# Editing an antibody against a Streptomyces helix-turn-helix protein

The surface this antibody Fv covers is mostly helical, mixing hydrophobic side chains with charged and polar ones. It belongs to a helix-turn-helix domain-containing protein from Streptomyces. All structures and binding effects here are computed, and none is measured.

Target sequence: MAIASLSPAGPVDDLVTIDEALAFLDQSGHGVSKTTLNRWIARHHIAVTRRGRKNRVSMSDLLIAQRDEMDRMTAG

Starting design: VH: DVKLQESGGGLVQPGGSLKLSCAASGFTVNSYDMSWVRQTPEKRLEWVAYIRSGSTVTYYPDTVKGRFTISRDNAKNTLYLQMNSLKEDTAMYYCARALIEGRRYIFMGVWGAGTTVTVSS VL: DIQMTQSPSSLSASLGGKVTITCKASQDVFKLLAWYQHKPGKGPRLLIHYGSTLQPGIPSRFSGSGSGRDYSFSISNLEPEDIATYYCLQDVFSPTFGGGTKLEIK

In silico complex, binder last:
Amino acid sequence: MAIASLSPAGPVDDLVTIDEALAFLDQSGHGVSKTTLNRWIARHHIAVTRRGRKNRVSMSDLLIAQRDEMDRMTAG
Amino acid sequence: DVKLQESGGGLVQPGGSLKLSCAASGFTVNSYDMSWVRQTPEKRLEWVAYIRSGSTVTYYPDTVKGRFTISRDNAKNTLYLQMNSLKEDTAMYYCARALIEGRRYIFMGVWGAGTTVTVSS
Amino acid sequence: DIQMTQSPSSLSASLGGKVTITCKASQDVFKLLAWYQHKPGKGPRLLIHYGSTLQPGIPSRFSGSGSGRDYSFSISNLEPEDIATYYCLQDVFSPTFGGGTKLEIK
């Protein structure tokens, strides 16, 4: 497989801290615990980038994982 | 050639039922996330059903939940939309395939030409 | 649900010109946003996904940009085939479409 599709404008900077991700999910009505979010990061092999004093992850990767995790929890 | 062809649209009375079909060629329906999207008479596009690749997991917006059921028949390589208790559902209905095989990151990359459903007494 | 406010609702422009259409989301959509072209009698056609990524086979005169809540779509060197209605779509939790922009060419 080729490296994931590269946008013409270069890498997308959608990195967020864990607390920012938790706040967004909560604000959007899809809140989860930090423990749950960290489990998603591990299970979905989401890259963790340390920038400054905080770990960051791609918000779009988290949203894709959230969709998969909701699928796991529902029968449709 | 990747193609989607909808059929089964028509005129139906309020409270009635209709089943739409979407025949796929050039790819395996079960390998992609699939959706039904409708265009209302006001020209708004609305997602109405989703089925996950390789599974029976489905999602619906509240406007159709409990009335619409998406399904597929892998042997016929065909997607279906069962619509019951029809009311404000007049629209052109499109079948759509996700852009990327097996990917949960969904932009609908392949669409049919649509089939018209008219709910009228 | 995330609301998409698409502007303008209709647009008239000259051949060879340039137009820009915008979509504003009610919250950050993290570039999970696509642009579609829709012509009567046909299904929608994906032009751009992930905010700015051009689909194979789509002319480079189509472009997309933006981040966060604010996204733009442009067509340069307008041609008669560009007469269509254009829609944005976000796909963060549940997909929602913008209201559409009908483009006519004088």
């Amino acid at each position: 497989m080729a490296i994931a599709s590269l946008s013409p404008a270069g890498p997308v900077d959608d990195l967020v801290t864990i607390d920012e991700a938790l706040a967004f999910l909560d604000q959007s009505g899809h809140g989860v615990s930090k423990t749950t979010l960290n489990r998603w990061i591990a299970r979905h092999h989401i890259a963790v980038t340390r920038r400054g004093r905080k770990n960051r992850v791609s918000m779009s990767d988290l949203l894709i994982a959230q969709r998969d995790e909701m699928d796991r929890m529902t029968a449709g | 050639d990747v193609k989607l062809q909808e059929s089964g649209g028509g005129l139906v009375q309020p409270g009635g039922s209709l089943k739409l079909s979407c025949a796929a060629s050039g790819f395996t329906v079960n390998s992609y996330d699939m959706s039904w999207v409708r265009q209302t008479p006001e020209k708004r596009l609305e997602w109405v059903a989703y089925i996950r690749s390789g599974s029976t997991v489905t999602y619906y917006p509240d406007t159709v939940k409990g009335r619409f059921t998406i399904s597929r028949d892998n042997a016929k390589n065909t997607l279906y939309l069962q619509m019951n208790s029809l009311k404000e559902d007049t629209a052109m209905y499109y079948c759509a395939r996700a852009l990327i095989e097996g990917r949960r990151y969904i932009f609908m990359g392949v669409w049919g030409a649509g089939t018209t459903v008219t709910v009228s007494s | 649900d995330i609301q998409m406010t698409q502007s303008p609702s209709s647009l008239s422009a000259s051949l060879g010109g340039k137009v820009t259409i915008t979509c504003k989301a009610s919250q950050d959509v993290f570039k999970l946003l696509a642009w579609y072209q829709h012509k009567p009698g046909k299904g929608p056609r994906l032009l751009i996904h992930y905010g700015s990524t051009l689909q194979p086979g789509i002319p480079s005169r189509f472009s997309g940009s933006g981040s966060g809540r604010d996204y733009s779509f442009s067509i340069s060197n307008l041609e008669p085939e560009d007469i269509a209605t254009y829609y944005c779509l976000q796909d963060v939790f549940s997909p929602t479409f913008g209201g559409g922009t009908k483009l006519e060419i004088k």

Binder residues carry HC or LC for heavy or light chain, and unprefixed residues are the target's. Numbering is sequential along each chain. Each candidate is built on the best design so far, the reference.

## HC Leu105 and HC Arg106

Leucine in place of HC Tyr105, with arginine in place of HC Ile106, is expected to strengthen the complex. The starting design has no reliable pose, whereas HC Leu105 now lies against Ile64, a natural hydrophobic pairing. HC Arg106 sits near the like charge of Arg67, which hardly explains a gain. Both edits carry forward.

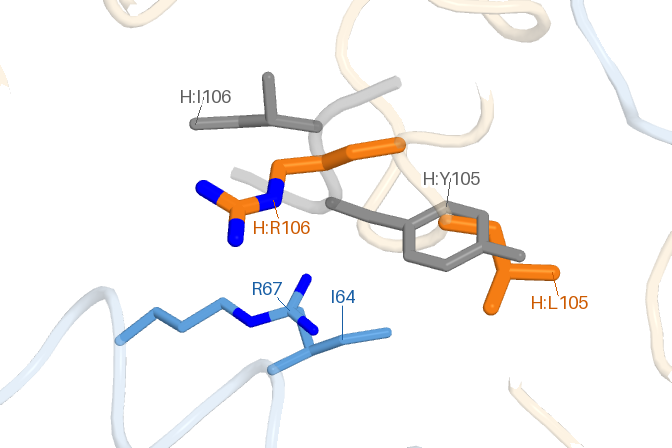
HC Leu105 and HC Arg106 near Ile64 and Arg67, with old side chains gray, new ones orange and target residues blue. These views use one predicted model apiece and draw its polar contacts as dashes; the text goes by what most predictions agree on, which may be fewer bonds.

## HC Asn57, HC Lys104 and LC Tyr93

With asparagine in place of HC Val57, lysine in place of HC Arg104 and tyrosine in place of LC Phe93, predicted affinity roughly equals the reference's. The asparagine adds a hydrogen bond to Asp71, and the lysine keeps a backbone hydrogen bond to Arg67. The tyrosine bonds to Ser28 and Gln66 but leaves Phe24 and Leu25. Polar gains may offset lost packing, and the reference stays.

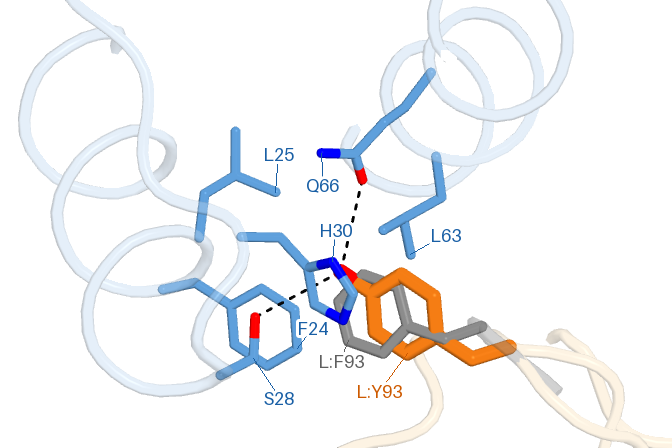
Tyrosine in place of LC Phe93, with Phe24, Leu25, Ser28 and Gln66.

## LC Lys32

Lysine in place of LC Leu32 is probably neutral, by prediction. The leucine touches Ser60 and Leu63; in a shifted pose, the lysine keeps only Leu63, perhaps through its aliphatic stem. It is not adopted.

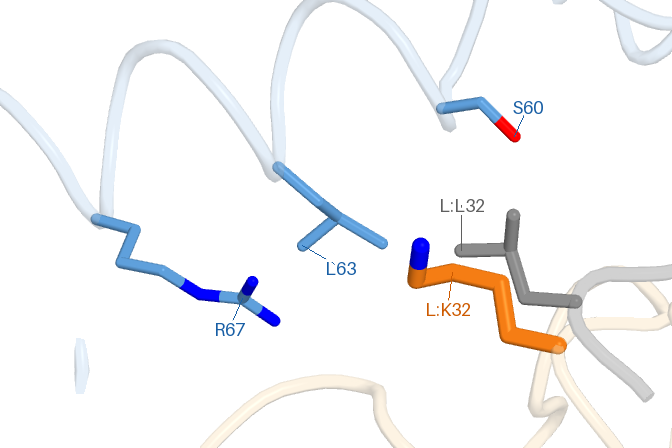
Lysine in place of LC Leu32, with Ser60, Leu63 and Arg67.

## LC Tyr27, LC Val28 and LC Gln91

Tyrosine in place of LC Gln27, valine in place of LC Asp28 and glutamine in place of LC Asp91 are expected to weaken the complex. The candidate cannot be placed reliably. In the reference, the first two positions touch Phe24, LC Gln27 hydrogen-bonds to Ser28, and LC Asp91 forms a salt bridge with Arg67. Losing that charge pair is a plausible cause, though not an isolated one.

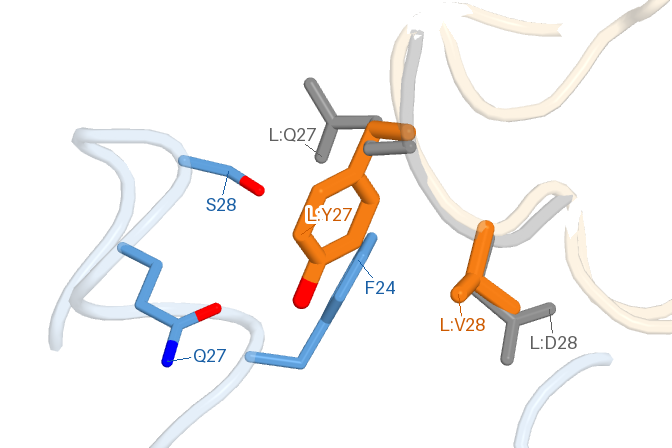
LC Tyr27 and LC Val28 laid onto the reference pose, beside the target's Phe24, Gln27 and Ser28.

## HC Asp100 and HC Arg101

The modelled affinity conferred by aspartate in place of HC Ile100 and arginine in place of HC Glu101 about matches the reference's. The isoleucine only grazes Ser5, and neither the glutamate nor the replacements hold a contact. HC Arg104 loses its backbone bond to Arg67 without evident cost. The reference stands.

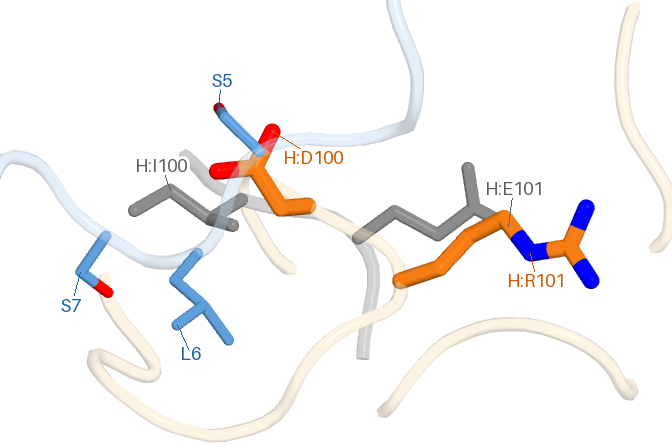
HC Asp100 and HC Arg101, with Ser5, Leu6 and Ser7.

## LC His32

Histidine in place of LC Leu32 gives what is predicted to be a better binder. It gives up Leu63 but stays against Ser60 and hydrogen-bonds to it, which may explain the gain. Elsewhere HC Val57 reaches Thr74, while HC Leu105 leaves Ile64. This becomes the reference.

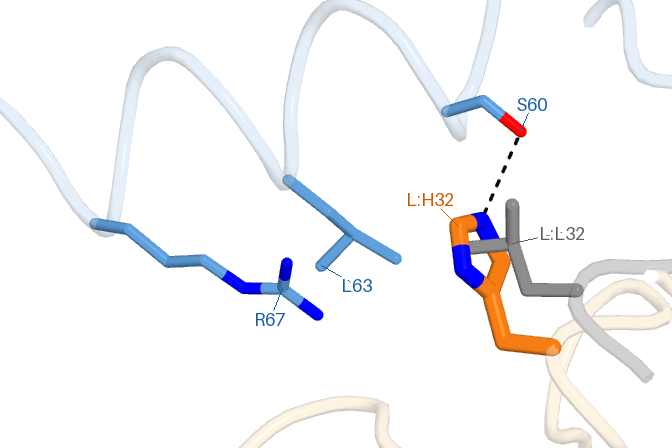
Histidine in place of LC Leu32, with Ser60, Leu63 and Arg67.

## HC Gln52, HC Asp106 and LC Thr93

Glutamine in place of HC Arg52, aspartate in place of HC Arg106 and threonine in place of LC Phe93 are expected to weaken the complex greatly. No dependable pose remains. Aspartate might seem a better neighbour for Arg67, but the candidate also removes the arginine bridging Asp68 and Asp71 and the ring covering Phe24, Leu25 and Leu63. Any of the three could contribute.

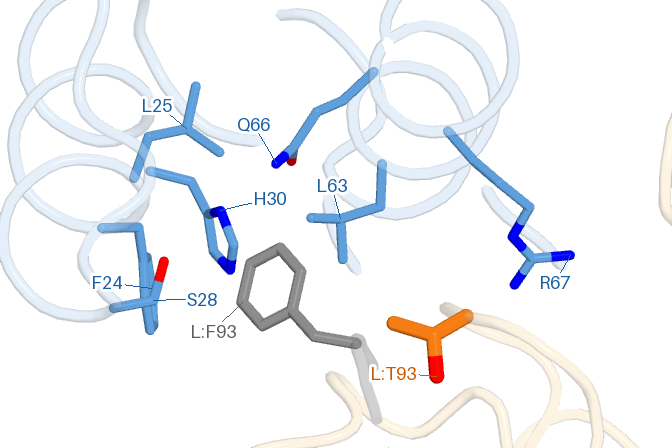
Threonine in place of LC Phe93, with Phe24, Leu25, His30 and Leu63.

## LC Thr92

With threonine in place of LC Val92, computed affinity trails far behind the reference's. The valine rests on Phe24 and Leu63, and the candidate finds no convincing pose. Threonine has nearly the same shape, so the likely problem is a hydroxyl replacing a methyl against hydrophobic surface.

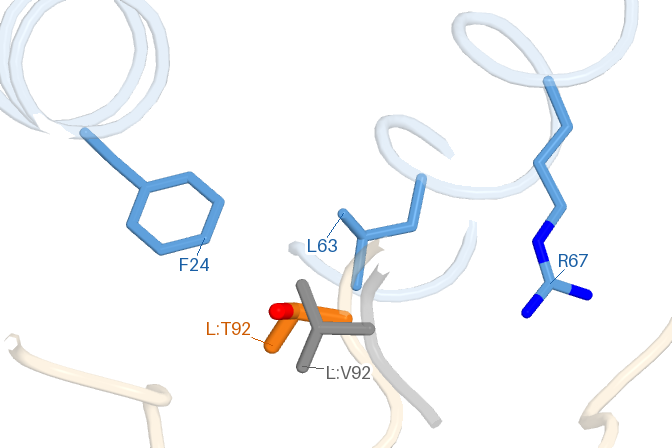
Threonine in place of LC Val92, with Phe24, Leu63 and Arg67.

## LC Tyr30

Tyrosine in place of LC Phe30 is modelled as a worse binder. The ring keeps Phe24 and Met59 and adds Val16, but LC Lys31 loses its salt bridge to Asp13. That loss, or the cost of desolvating the hydroxyl, may outweigh the extra packing.

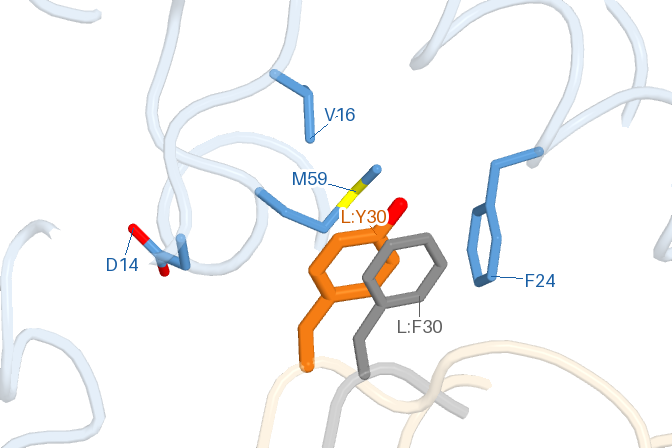
Tyrosine in place of LC Phe30, with Asp14, Val16, Phe24 and Met59.

## HC Thr104, LC Leu32 and LC Leu51

Threonine in place of HC Arg104, leucine in place of LC His32 and leucine in place of LC Gly51 are expected to strengthen the complex. The pose shifts, and LC Leu32 trades the histidine's hydrogen bond for packing across Ser60, Leu63 and Ile64. HC Thr104, like the arginine, merely brushes the target, and LC Leu51 holds no contact.

HC Leu105 regains Ile64 and LC Phe30 adds Asp14 and Leu63, although HC Val57 leaves Asp71 and LC Lys31 loses Asp13. Broader hydrophobic packing may be responsible, and all three edits carry forward.

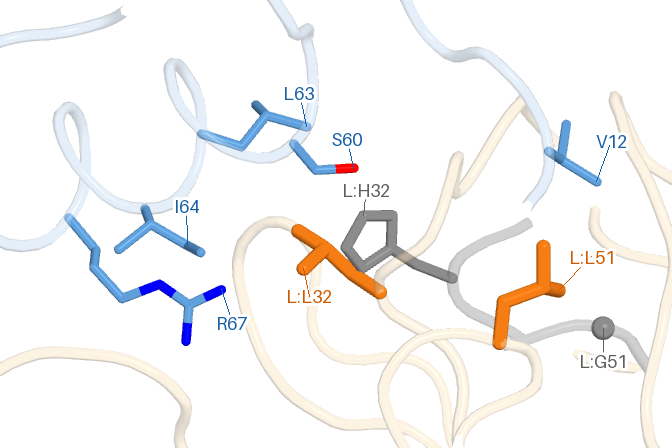
LC Leu32 and LC Leu51, with Val12, Ser60, Leu63 and Ile64.

## HC Ile99 and HC Asp100

The predicted affinity conferred by isoleucine in place of HC Leu99 and aspartate in place of HC Ile100 exceeds the reference's. Neither position steadily touches the target, before or after, so the effect may run through loop shape. HC Arg103 now leans on Ile64, HC Thr104 on Arg67 and HC Val57 on Asp71. Both edits are kept.

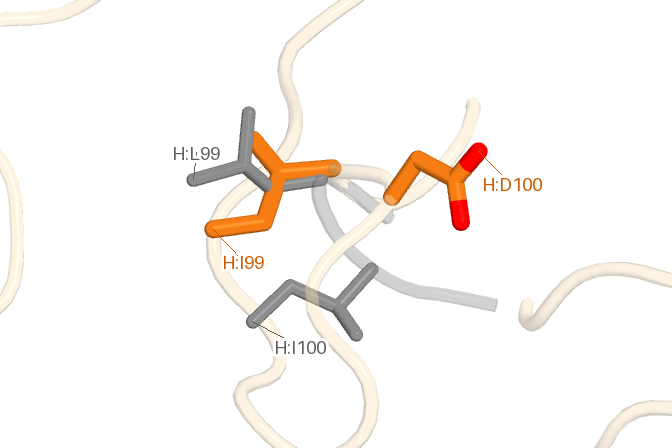
HC Ile99 and HC Asp100, with no target residue close enough to draw.

## HC Asp31, HC Ser98 and HC Ala109

Aspartate in place of HC Ser31, serine in place of HC Ala98 and alanine in place of HC Gly109 are computed to be roughly neutral. None of these residues, old or new, engages the target, and the reference stays.

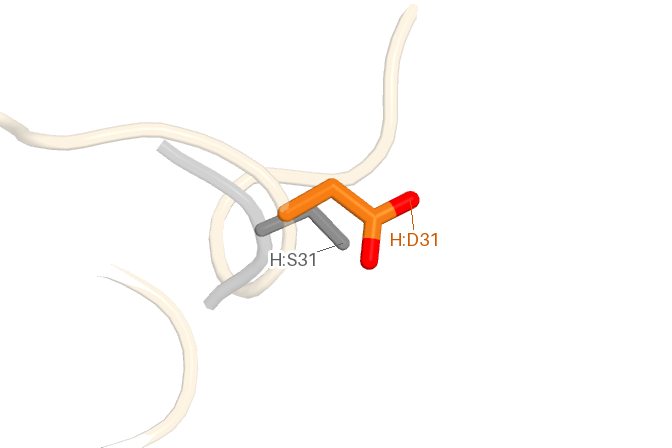
Aspartate in place of HC Ser31, with no target residue in drawing range.

## HC Ser98 and HC Ala109

Serine in place of HC Ala98 and alanine in place of HC Gly109 are expected to leave the complex essentially unchanged. Again there is no lasting contact, and neither is kept. Comparison with the previous candidate suggests that HC Asp31 does little too.

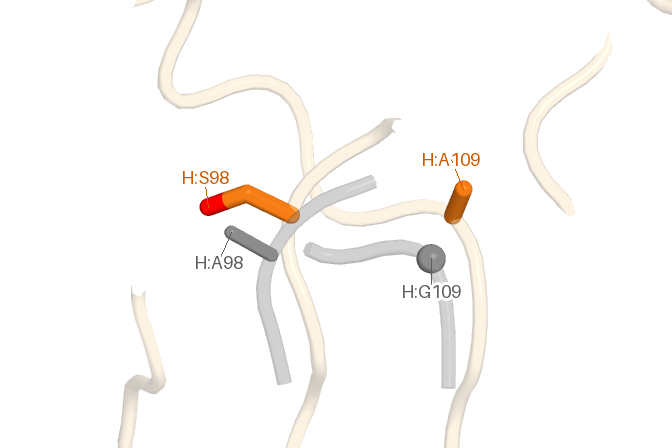
HC Ser98 and HC Ala109, with no target residue near enough to show.

## HC Asp31, LC Ser28 and LC Met95

With aspartate in place of HC Ser31, serine in place of LC Asp28 and methionine in place of LC Pro95, modelled affinity surpasses the reference's. LC Asp28 grazes Ile3 and Phe24, the serine only Phe24, and the other two positions make no steady contact. HC Arg106 gains packing against Arg67, but the contacts hardly explain the result. All three are retained.

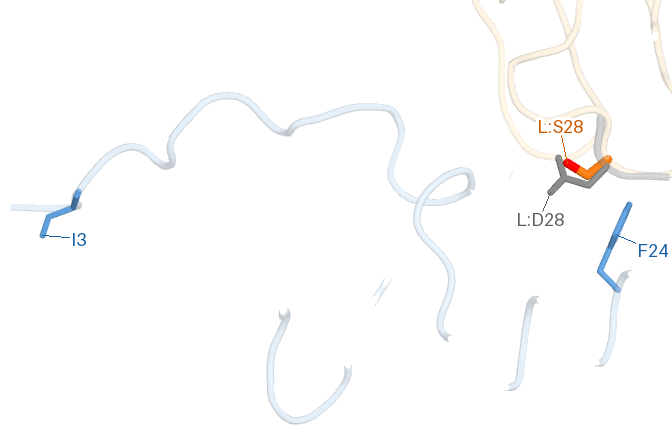
Serine in place of LC Asp28, with Ile3 and Phe24.

## LC Asn32 and LC Gly93

Asparagine in place of LC Leu32 and glycine in place of LC Phe93 give a far worse predicted binder, with no trustworthy pose. The leucine covers Ser60, Leu63 and Ile64, and the ring spans Phe24, Leu25, Ser28, His30 and Leu63. Stripping this hydrophobic cover is the likely cause, though the two edits cannot be separated.

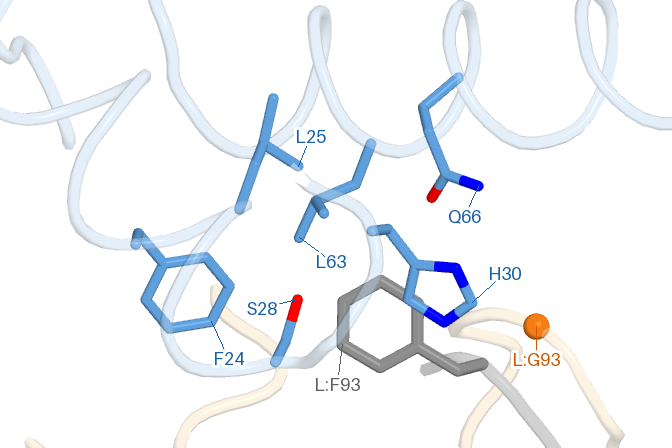
Glycine in place of LC Phe93, with Phe24, Leu25, His30 and Leu63.

## LC Trp93

Tryptophan in place of LC Phe93 is expected to leave the complex about as stable. It keeps Ser28, His30 and Leu63 but loses Phe24 and Leu25, so its larger ring seems to buy nothing. The phenylalanine stays.

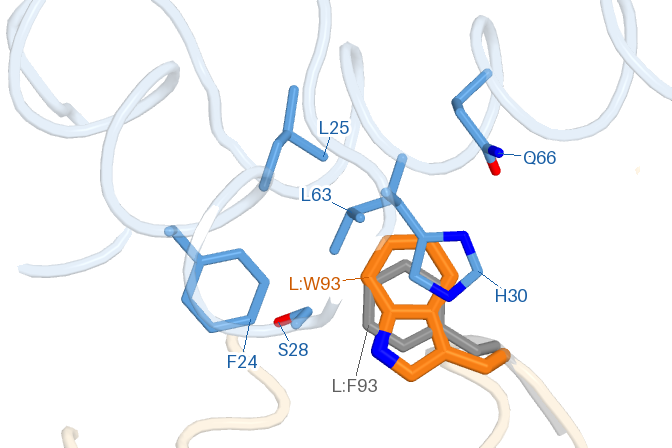
Tryptophan in place of LC Phe93, with Phe24, Leu25, Ser28, His30 and Leu63.

## The final design and what the target wants

The best design is the candidate that introduces LC Ser28 and LC Met95 alongside HC Asp31. It inherits HC Ile99, HC Asp100, HC Thr104, HC Leu105, HC Arg106 and LC Leu51. Its interface is confidently modelled, and it is predicted to bind far better than the start.

Final sequence: VH: DVKLQESGGGLVQPGGSLKLSCAASGFTVNDYDMSWVRQTPEKRLEWVAYIRSGSTVTYYPDTVKGRFTISRDNAKNTLYLQMNSLKEDTAMYYCARAIDEGRTLRFMGVWGAGTTVTVSS VL: DIQMTQSPSSLSASLGGKVTITCKASQSVFKLLAWYQHKPGKGPRLLIHYLSTLQPGIPSRFSGSGSGRDYSFSISNLEPEDIATYYCLQDVFSMTFGGGTKLEIK

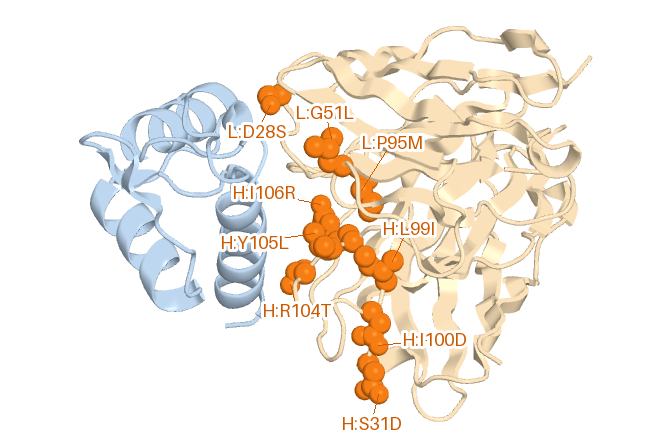
The final complex, target pale blue and binder pale orange, with side chains that differ from the start as orange spheres.

The predictions favor hydrophobic cover over Phe24, Leu63 and Ile64: phenylalanine at LC 30, valine at LC 92, an aromatic ring at LC 93 and leucine at HC 105. LC 32 is more tolerant, taking leucine for packing or histidine for a hydrogen bond to Ser60.

Around that patch they favor complementary charges, with HC Arg52 against Asp68 and Asp71, HC Arg103 against Asp61, and LC Asp91 against Arg67, although no single edit tests these pairs. Hydrogen bonds from HC Tyr59 to Asp71, HC Thr104 to Asp68 and LC Gln27 to Ser28 line the rim.

They argue most directly against adding a hydroxyl at LC 92 or LC 30. On the weaker evidence of combined edits, they also disfavor shrinking LC Phe93 or neutralizing HC Arg52 or LC Asp91.